# Minibinder design against GTP 3',8-cyclase

Target, GTP 3',8-cyclase: MNGSSANPRAALSSAMTDPFGRTISYLRVSVTDRCDLRCFYCMSEDMTFLPKADLLTLEELDRLCSAFIAKGVKKLRLTGGEPLVRRNVMTLVRSLSRHLSSGALSELTLTTNGTQLAKYARELADCGVRRINVSLDTLDPKKFREITRWGEIDKVLEGIEAARAAGLAVKINAVALKNLNEDELPSLMRWAHGKNMGLTLIEVMPMGEIGAGRIDQYLPLSLVRARLAQQFTLMDLAESTGGPARYVSVAETGGKLGFITPMTHNFCESCNRVRITCTGTLHTCLGHEDASDLRKPLRASDDDMLLADAIDRAIGLKPKGHDFIIDRRHNRPSVSRHMSVTGG

Starting binder: MTHEEYRKKYKDTLKELRKLIKETREAIKAGKSKKELRKMLKDVISKFSDLAALFQALARAGDPDAKKYLRQLEQSYKDLEELYMKVEQ

The predicted pose of the binder on its target:
């Protein structure tokens, strides 16, 4: 029964398993905290950005991502604030593409707001990126500026067309917002599907102190789905990608419509994802910002085996000491909820 | 707050949430105004958010009942969605 190629002892840092016994195969990496937009559902207008010395360098990001790939990560998504505003980010993408060539990584992708996409779409495709997610909540220029506070939708639309022309499969991620885009969702879906792009709708529940001011914008996707079913034939798809979205096919448009809810993303028992912040902090389930510091061990040694050991400890470690402190007295979030707005 | 205090807070919050859901169901049946129903729904959403935060803290701490808490959270979410649809239909 035991073939030499299947010997478990030969696996250096065997598959990563979270505290619920789930195998970790999907890594989301923030490459920067900077963004050229200020979407009200994920950023305050007056955000304070981290010192550049606290950010991982592109070489450090490459080394860290490569360590996770060696441990069995098959899907890698680059995010951030906006990943394409990180200076020289294509150096990282080109370096990571070697893992696609070797077969160690099955997919390298990005979630982007699309404003810089026209500049990079062809190079992304040349590096082996095949699919990207573009965040776009509305096609109305006035609503777009309202949501993003100053964005110009034409740059996003140009970026989408450049990506499609480069052969990238594009999926649109849209946050469903009561009183902003609620009535536009059927038209947005028809537009996306008419261009052979998927659409994923994202429910943002008002959680914690930051979420309290957004209760009036809360729009559960069960209501959205029920309303769409009055106009469209929605058929559940049996497939699962391990990502946060659940999909239906839409008979009238021929496309796929995805739904990301707090239950499929924030609290999912079958979650196979981990997230690394732009400072090297590891989160296994949208945890506290200080969950596991990988920057310190990364900078302490060039030895990849020591880094692999640090990753194993971080995955196996549980919140320590005073992990039950809920920060109710601050205006800042004690737990980031932004992963749902960057999509899967 | 200690782990046992979090466990007690979670249980108390779940009871309060279930009570609010039941009261909101009854108000819908009684034909209360949409304005009143929306206020009740906001209270349900707020209490669910409190419960979810407590669940996450307990789950991160490795609480042996985390799977039970998750099932309770999932059911409460379904109940919230049902109420929301009835109020906002």
């Amino acid at each position: 029964m035991n073939g030499s190629s299947a010997n478990p002892r030969a696996a250096l840092s065997s598959a990563m398993t979270d505290p619920f016994g789930r195998t970790i195969s999907y890594l989301r990496v923030s490459v920067t905290d900077r963004c050229d937009l200020r979407c009200f559902y994920c950023m305050s207008e007056d955000m304070t950005f981290l010192p550049k010395a606290d950010l991982l360098t592109l070489e450090e990001l490459d080394r860290l991502c490569s360590a996770f790939i060696a441990k069995g990560v098959k899907k890698l998504r680059l995010t951030g604030g906006e990943p394409l505003v990180r200076r020289n980010v294509m150096t990282l993408v080109r370096s990571l593409s070697r893992h696609l060539s070797s077969g160690a990584l099955s997919e390298l992708t990005l979630t982007t707001n699309g404003t810089q996409l026209a500049k990079y779409a062809r190079e992304l495709a040349d590096c082996g990126v095949r699919r990207i997610n573009v965040s776009l909540d509305t096609l109305d220029p006035k609503k777009f500026r309202e949501i993003t506070r100053w964005g110009e939708i034409d740059k996003v639309l140009e970026g989408i067309e450049a990506a499609r022309a480069a052969g990238l499969a594009v999926k649109i991620n849209a946050v469903a917002l009561k009183n902003l885009n609620e009535d536009e969702l059927p038209s947005l879906m028809r537009w996306a599907h008419g261009k052979n792009m998927g659409l994923t709708l994202i429910e943002v529940m008002p959680m914690g102190e930051i979420g309290a001011g957004r209760i009036d914008q809360y729009l559960p996707l069960s209501l959205v789905r029920a309303r769409l079913a009055q106009q469209f034939t929605l058929m559940d798809l049996a497939e699962s990608t391990g990502g946060p979205a659940r999909y239906v096919s839409v008979a009238e448009t021929g496309g796929k419509l995805g739904f990301i809810t707090p239950m499929t993303h924030n609290f999912c028992e079958s979650c196979n994802r981990v997230r690394i912040t732009c400072t090297g902090t590891l989160h296994t389930c949208l945890g506290h910002e200080d969950a596991s510091d990988l920057r310190k061990p990364l900078r302490a040694s060039d030895d990849d085996m020591l880094l692999a050991d640090a990753i194993d400890r971080a995955i196996g470690l549980k919140p320590k000491g005073h992990d039950f402190i809920i920060d109710r007295r601050h205006n800042r979030p004690s737990v980031s909820r932004h992963m749902s707005v960057t999509g899967g | 707050m200690t782990h046992e205090e979090y466990r007690k807070k979670y249980k108390d919050t779940l009871k309060e949430l279930r009570k609010l859901i039941k009261e909101t169901r009854e108000a819908i049946k009684a034909g209360k105004s949409k304005k009143e129903l929306r206020k009740m729904l906001k209270d349900v959403i707020s209490k669910f958010s409190d419960l979810a935060a407590l669940f996450q803290a307990l789950a991160r701490a490795g609480d042996p009942d985390a799977k039970k808490y998750l099932r309770q959270l999932e059911q409460s979410y379904k109940d919230l969605e049902e109420l929301y649809m009835k109020v906002e239909q």

All structures and effects described here come from comparing computed models, not from measurement.

## 1. R60T and E81T

Together, R60T and E81T are computed to be unfavorable. Binder R60 packs against target G287 and P319, while binder E81 lies near the like-charged target E203. The variant cannot be placed reliably, so it is unclear what either threonine does.

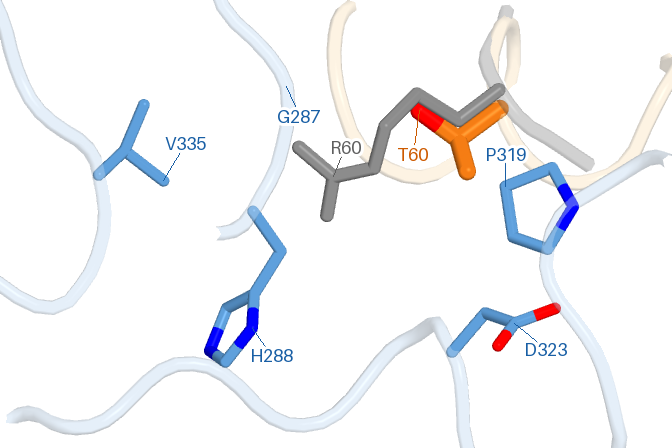
R60T near target G287 and P319, overlaid on the earlier pose, with the old side chain gray, the new one orange and target residues blue. Here and below, any dashes link polar atoms that lie close in one sampled model; some don't hold up in repeat predictions, and the text doesn't count them.

## 2. M1V, L58I and Y84F

The variant carrying M1V, L58I and Y84F is computed to be unfavorable. Binder Y84, in helix 3, hydrogen-bonds to the backbone of target Y218 and packs against Y218, P220 and L223. Phenylalanine cannot make that bond and, in a different pose, meets target P206, I215 and Y218. The other substitutions give up only faint contacts with target F324.

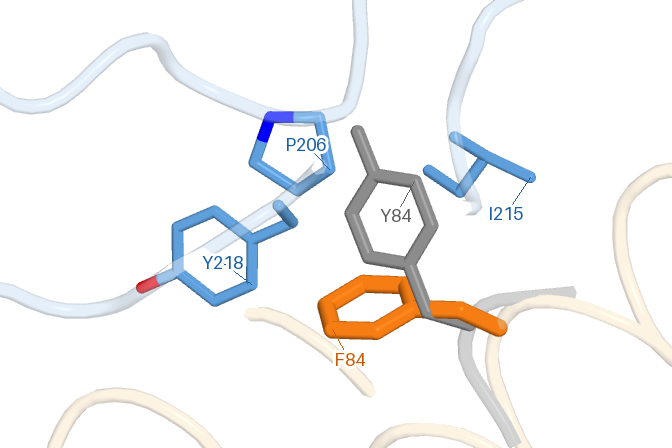
Y84F with target P206, I215 and Y218, the old binder overlaid on the new pose.

## 3. L54S and Q56K

L54S with Q56K is computed to be about neutral. Binder position 54 has no consistent target contact either way, and K56 rests on target F267 as the glutamine does. The starting binder remains the current lead.

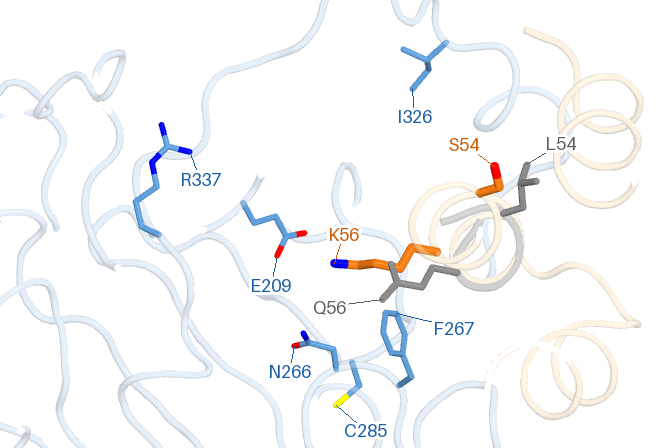
Q56K and L54S, with target residues including N266 and F267.

## 4. Y84F and E88A

Pairing Y84F with E88A is computed to be unfavorable. Binder E88 forms a salt bridge with target K178 and a backbone hydrogen bond to R227; alanine instead touches target I215. F84 again moves to target P206, I215 and Y218 in a different pose. This repeat suggests that the tyrosine hydroxyl helps position helix 3, although Y84F is never tested alone.

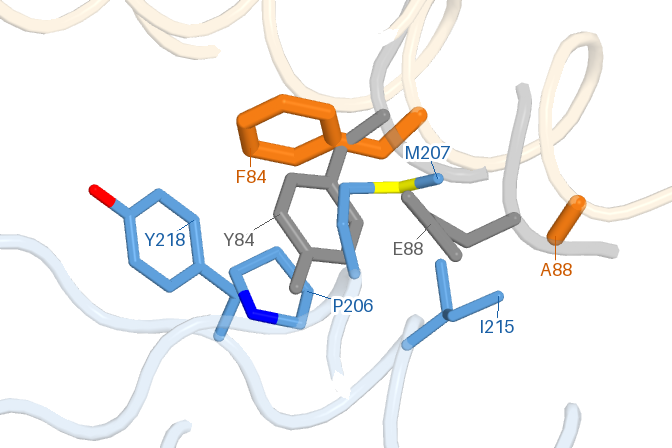
Y84F and E88A with target P206, I215 and Y218, the old binder overlaid on the new pose.

## 5. S49F and A52F

S49F and A52F, both in helix 2, are computed to be favorable. Binder F49 trades serine's hydrogen bond to the target P206 backbone for packing on M205, P206 and Y218. F52 reaches target M205, M207, P262 and F267, where alanine meets only F267. The rings probably cover this hydrophobic surface better than small side chains can. This variant becomes the current lead.

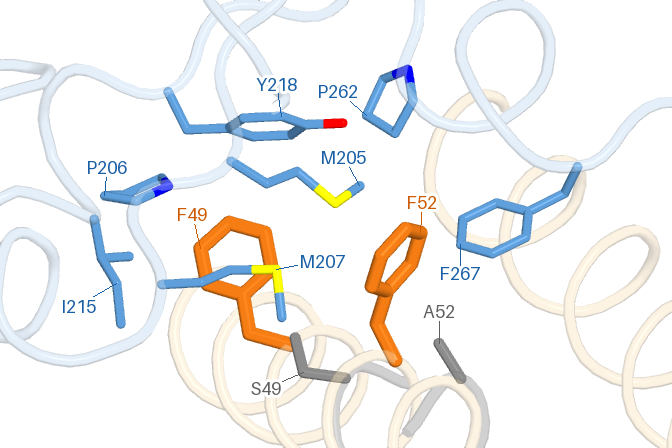
S49F and A52F among target M205, P206, M207, Y218, P262 and F267.

## 6. A57V and A59G

For A57V with A59G, the computed effect is unfavorable. Binder A57 packs on target F324 and P333, whereas valine only grazes F324. G59 loses a faint contact with target L286, and binder Y6 loses its packing on target F324 and I326. Both valine and glycine are poorer helix formers than alanine, which may contribute.

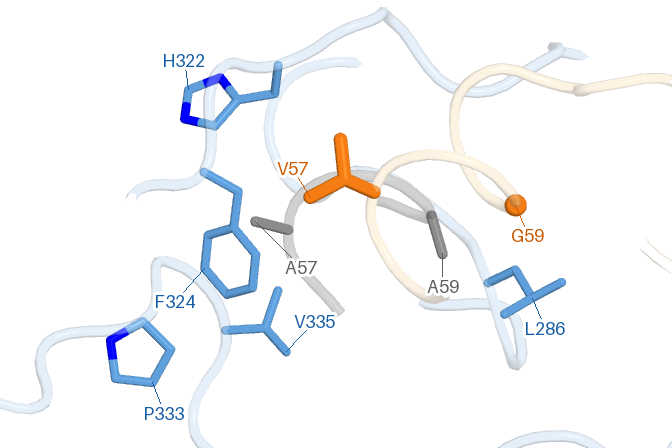
A57V and A59G near target L286, F324 and P333.

## 7. H3N and A59R

Introducing H3N and A59R is computed to be favorable. Binder A59 only brushes target L286, but arginine hydrogen-bonds to the N266 and L286 backbones, packs on F267 and G287, and forms a salt bridge with E289. N3 touches target F324 less than histidine does, making the arginine's reach and charge the likelier explanation. Both substitutions enter the current lead.

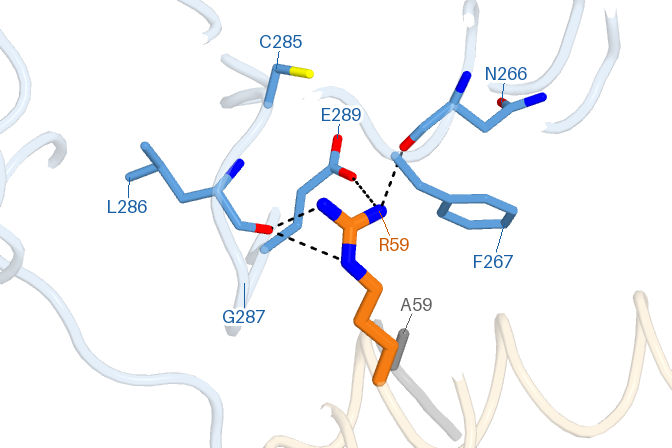
A59R with target N266, F267, L286, G287 and E289.

## 8. Y6R, A53I and Y77K

Y6R, A53I and Y77K are jointly computed to be favorable. Binder K77 replaces tyrosine's hydrogen bond to target E203 with a salt bridge and packs on T264; its charge plausibly suits an acidic spot that binder E81 also approaches. I53 adds packing on target P206, and position 6 moves from target I326 to P333.

The pose shifts, bringing binder F49 onto target R214 and I215 and leaving R59 with only light contacts. No single substitution can be credited, and all three join the current lead.

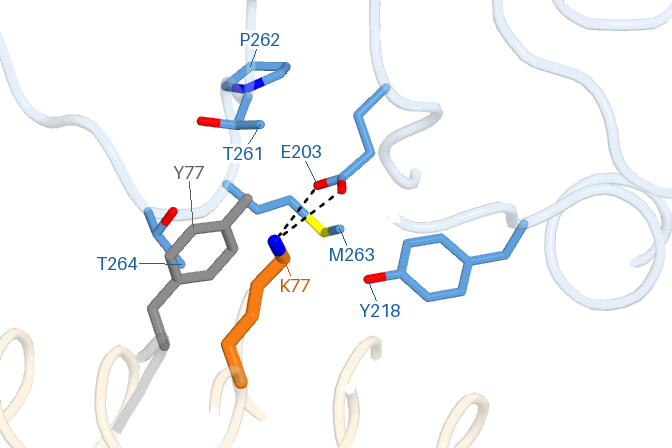
Y77K with target residues including E203, M263 and T264.

## 9. F49L and E88K

The combination of F49L and E88K is computed to be strongly unfavorable. Binder F49 spans target P206, R214, I215, Y218 and M263, but leucine, in a shifted pose, reaches only M205 and P206. K88 turns the salt bridge with target K178 into a glancing approach of like charges. Either loss could matter.

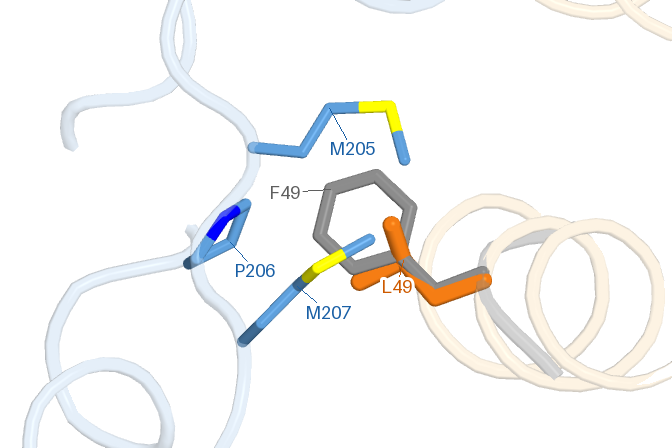
F49L with target M205, P206 and M207, the old binder overlaid on the new pose.

## 10. F52Y, R59D and A61L

A strongly unfavorable effect is computed for F52Y, R59D and A61L. Binder Y52 gains a hydrogen bond to the target P262 backbone but leaves P206, and the pose shifts, taking binder F49 off target R214, I215 and M263. D59 and L61 lose the marginal contacts of their predecessors. The new bond apparently does not offset the disturbed packing.

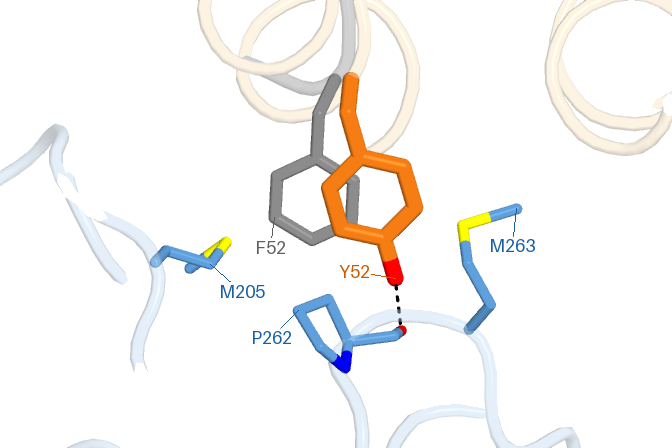
F52Y with target M205, P262 and M263, the old binder overlaid on the new pose.

## 11. F49L, F52W and A57V

With F49L, F52W and A57V, the variant is computed to be strongly unfavorable. Binder L49 reaches only target P206 and M207, while the bulkier W52 leaves M205 and P206 for M207, P262 and N266, keeping M263. V57 gains packing on target F324, but binder I53, K77 and L80 all lose packing as the pose shifts. A larger ring does not seem to compensate for a smaller neighbor.

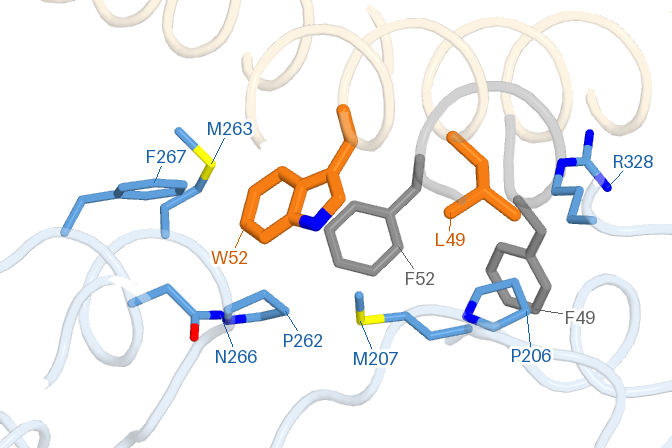
F52W and F49L with target P206, M207, P262, M263 and N266.

## 12. F52L, R60K and E81I

F52L, R60K and E81I are computed to be strongly unfavorable as a set. Binder K60 gains a salt bridge with target D290. I81 removes the like charge near target E203, but also the hydrogen bond to S222. L52 moves from target M205, P206 and M263 to P262 and F267, and binder F49 again loses target R214, I215 and M263. These losses probably outweigh the better charge pairing.

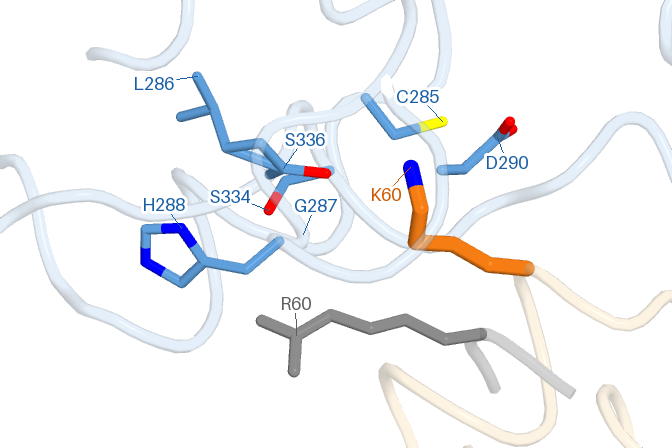
R60K with target C285, G287 and D290.

## 13. R59Y, K77V and L80V

Combining R59Y, K77V and L80V is computed to be unfavorable. Binder Y59 gains packing on target F267 in a shifted pose. However, V77 cannot form the salt bridge with target E203, and V80 no longer reaches target Y218. Shortening these helix 3 side chains is a plausible cause.

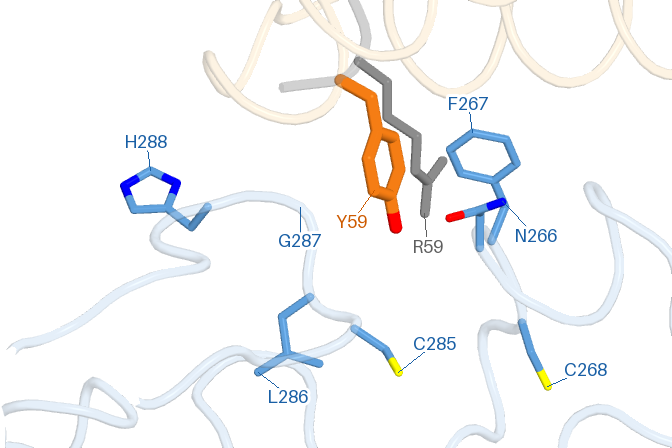
R59Y with target residues including N266, F267 and L286.

## 14. S46R, F52V and E81L

The computed effect of S46R, F52V and E81L is strongly unfavorable. Binder R46 packs on target I215 as serine does, but V52 only skims target P262 and M263, and L81 gives up the hydrogen bond to target S222. The pose shifts, and binder F49 loses target R214, I215 and M263, as it does with Y52 and L52. This suggests that F52 helps seat F49.

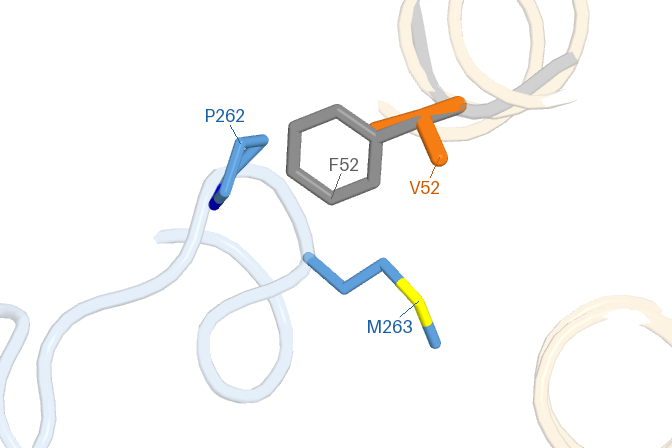
F52V with target P262 and M263, the old binder overlaid on the new pose.

## 15. G62V and Q89A

G62V and Q89A are computed to make little difference. Both lie in binder loops at the edge of the interface. Position 62 exchanges a faint contact with target F324 for equally faint ones with G287, H288 and R329, and A89 drops light contacts with target L223 and R227. The current lead stays.

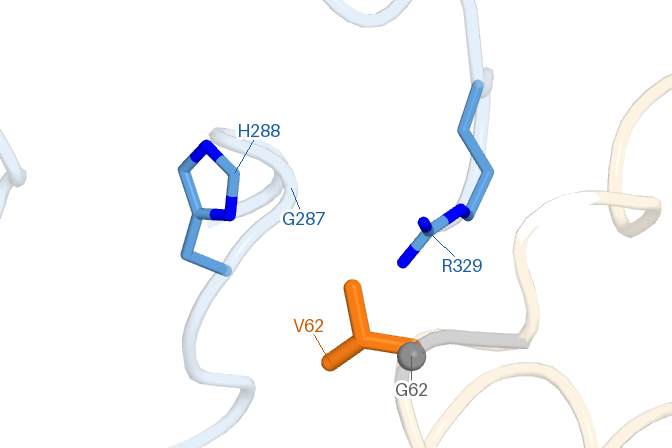
G62V with target G287, H288 and R329, the old binder overlaid on the new pose.

## What this target wants

The best design is variant 8, carrying H3N, Y6R, S49F, A52F, A53I, A59R and Y77K. It is computed to be far more favorable than the starting binder, with a confidently predicted interface.

Final binder: MTNEERRKKYKDTLKELRKLIKETREAIKAGKSKKELRKMLKDVISKFFDLFILFQALRRAGDPDAKKYLRQLEQSKKDLEELYMKVEQ

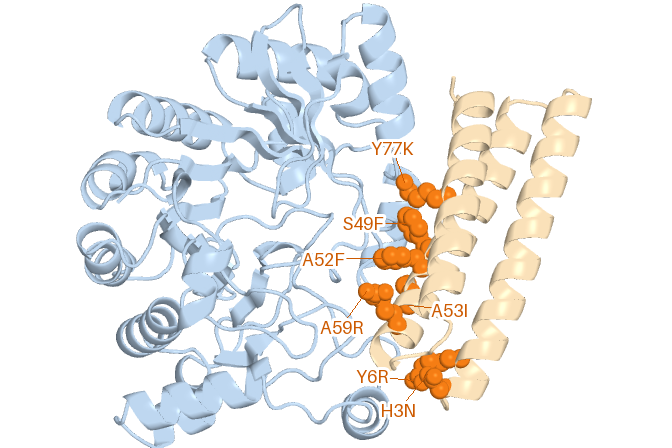
The final complex, with the target pale blue, the binder pale orange and side chains that differ from the start as orange spheres.

On binder helix 2, the predictions favor phenylalanine at both 49 and 52, flanked by hydrophobic I45, F48 and I53, covering target M205, P206, I215, Y218 and M263. Nearby, binder K42 pairs with target D216.

On helix 3, they favor a positive charge at 77 for target E203, leucine at 80 for Y218, tyrosine at 84 for the Y218 backbone, and a negative charge at 88 for K178. Binder E81 appears worth keeping despite target E203, possibly for its hydrogen bond to S222.

The predictions argue against leucine at 49, against smaller, larger or more polar replacements for F52, and against losing the Y84 hydroxyl or the salt bridges at 77 and 88. Since every variant combines substitutions, these preferences for individual positions remain inferences.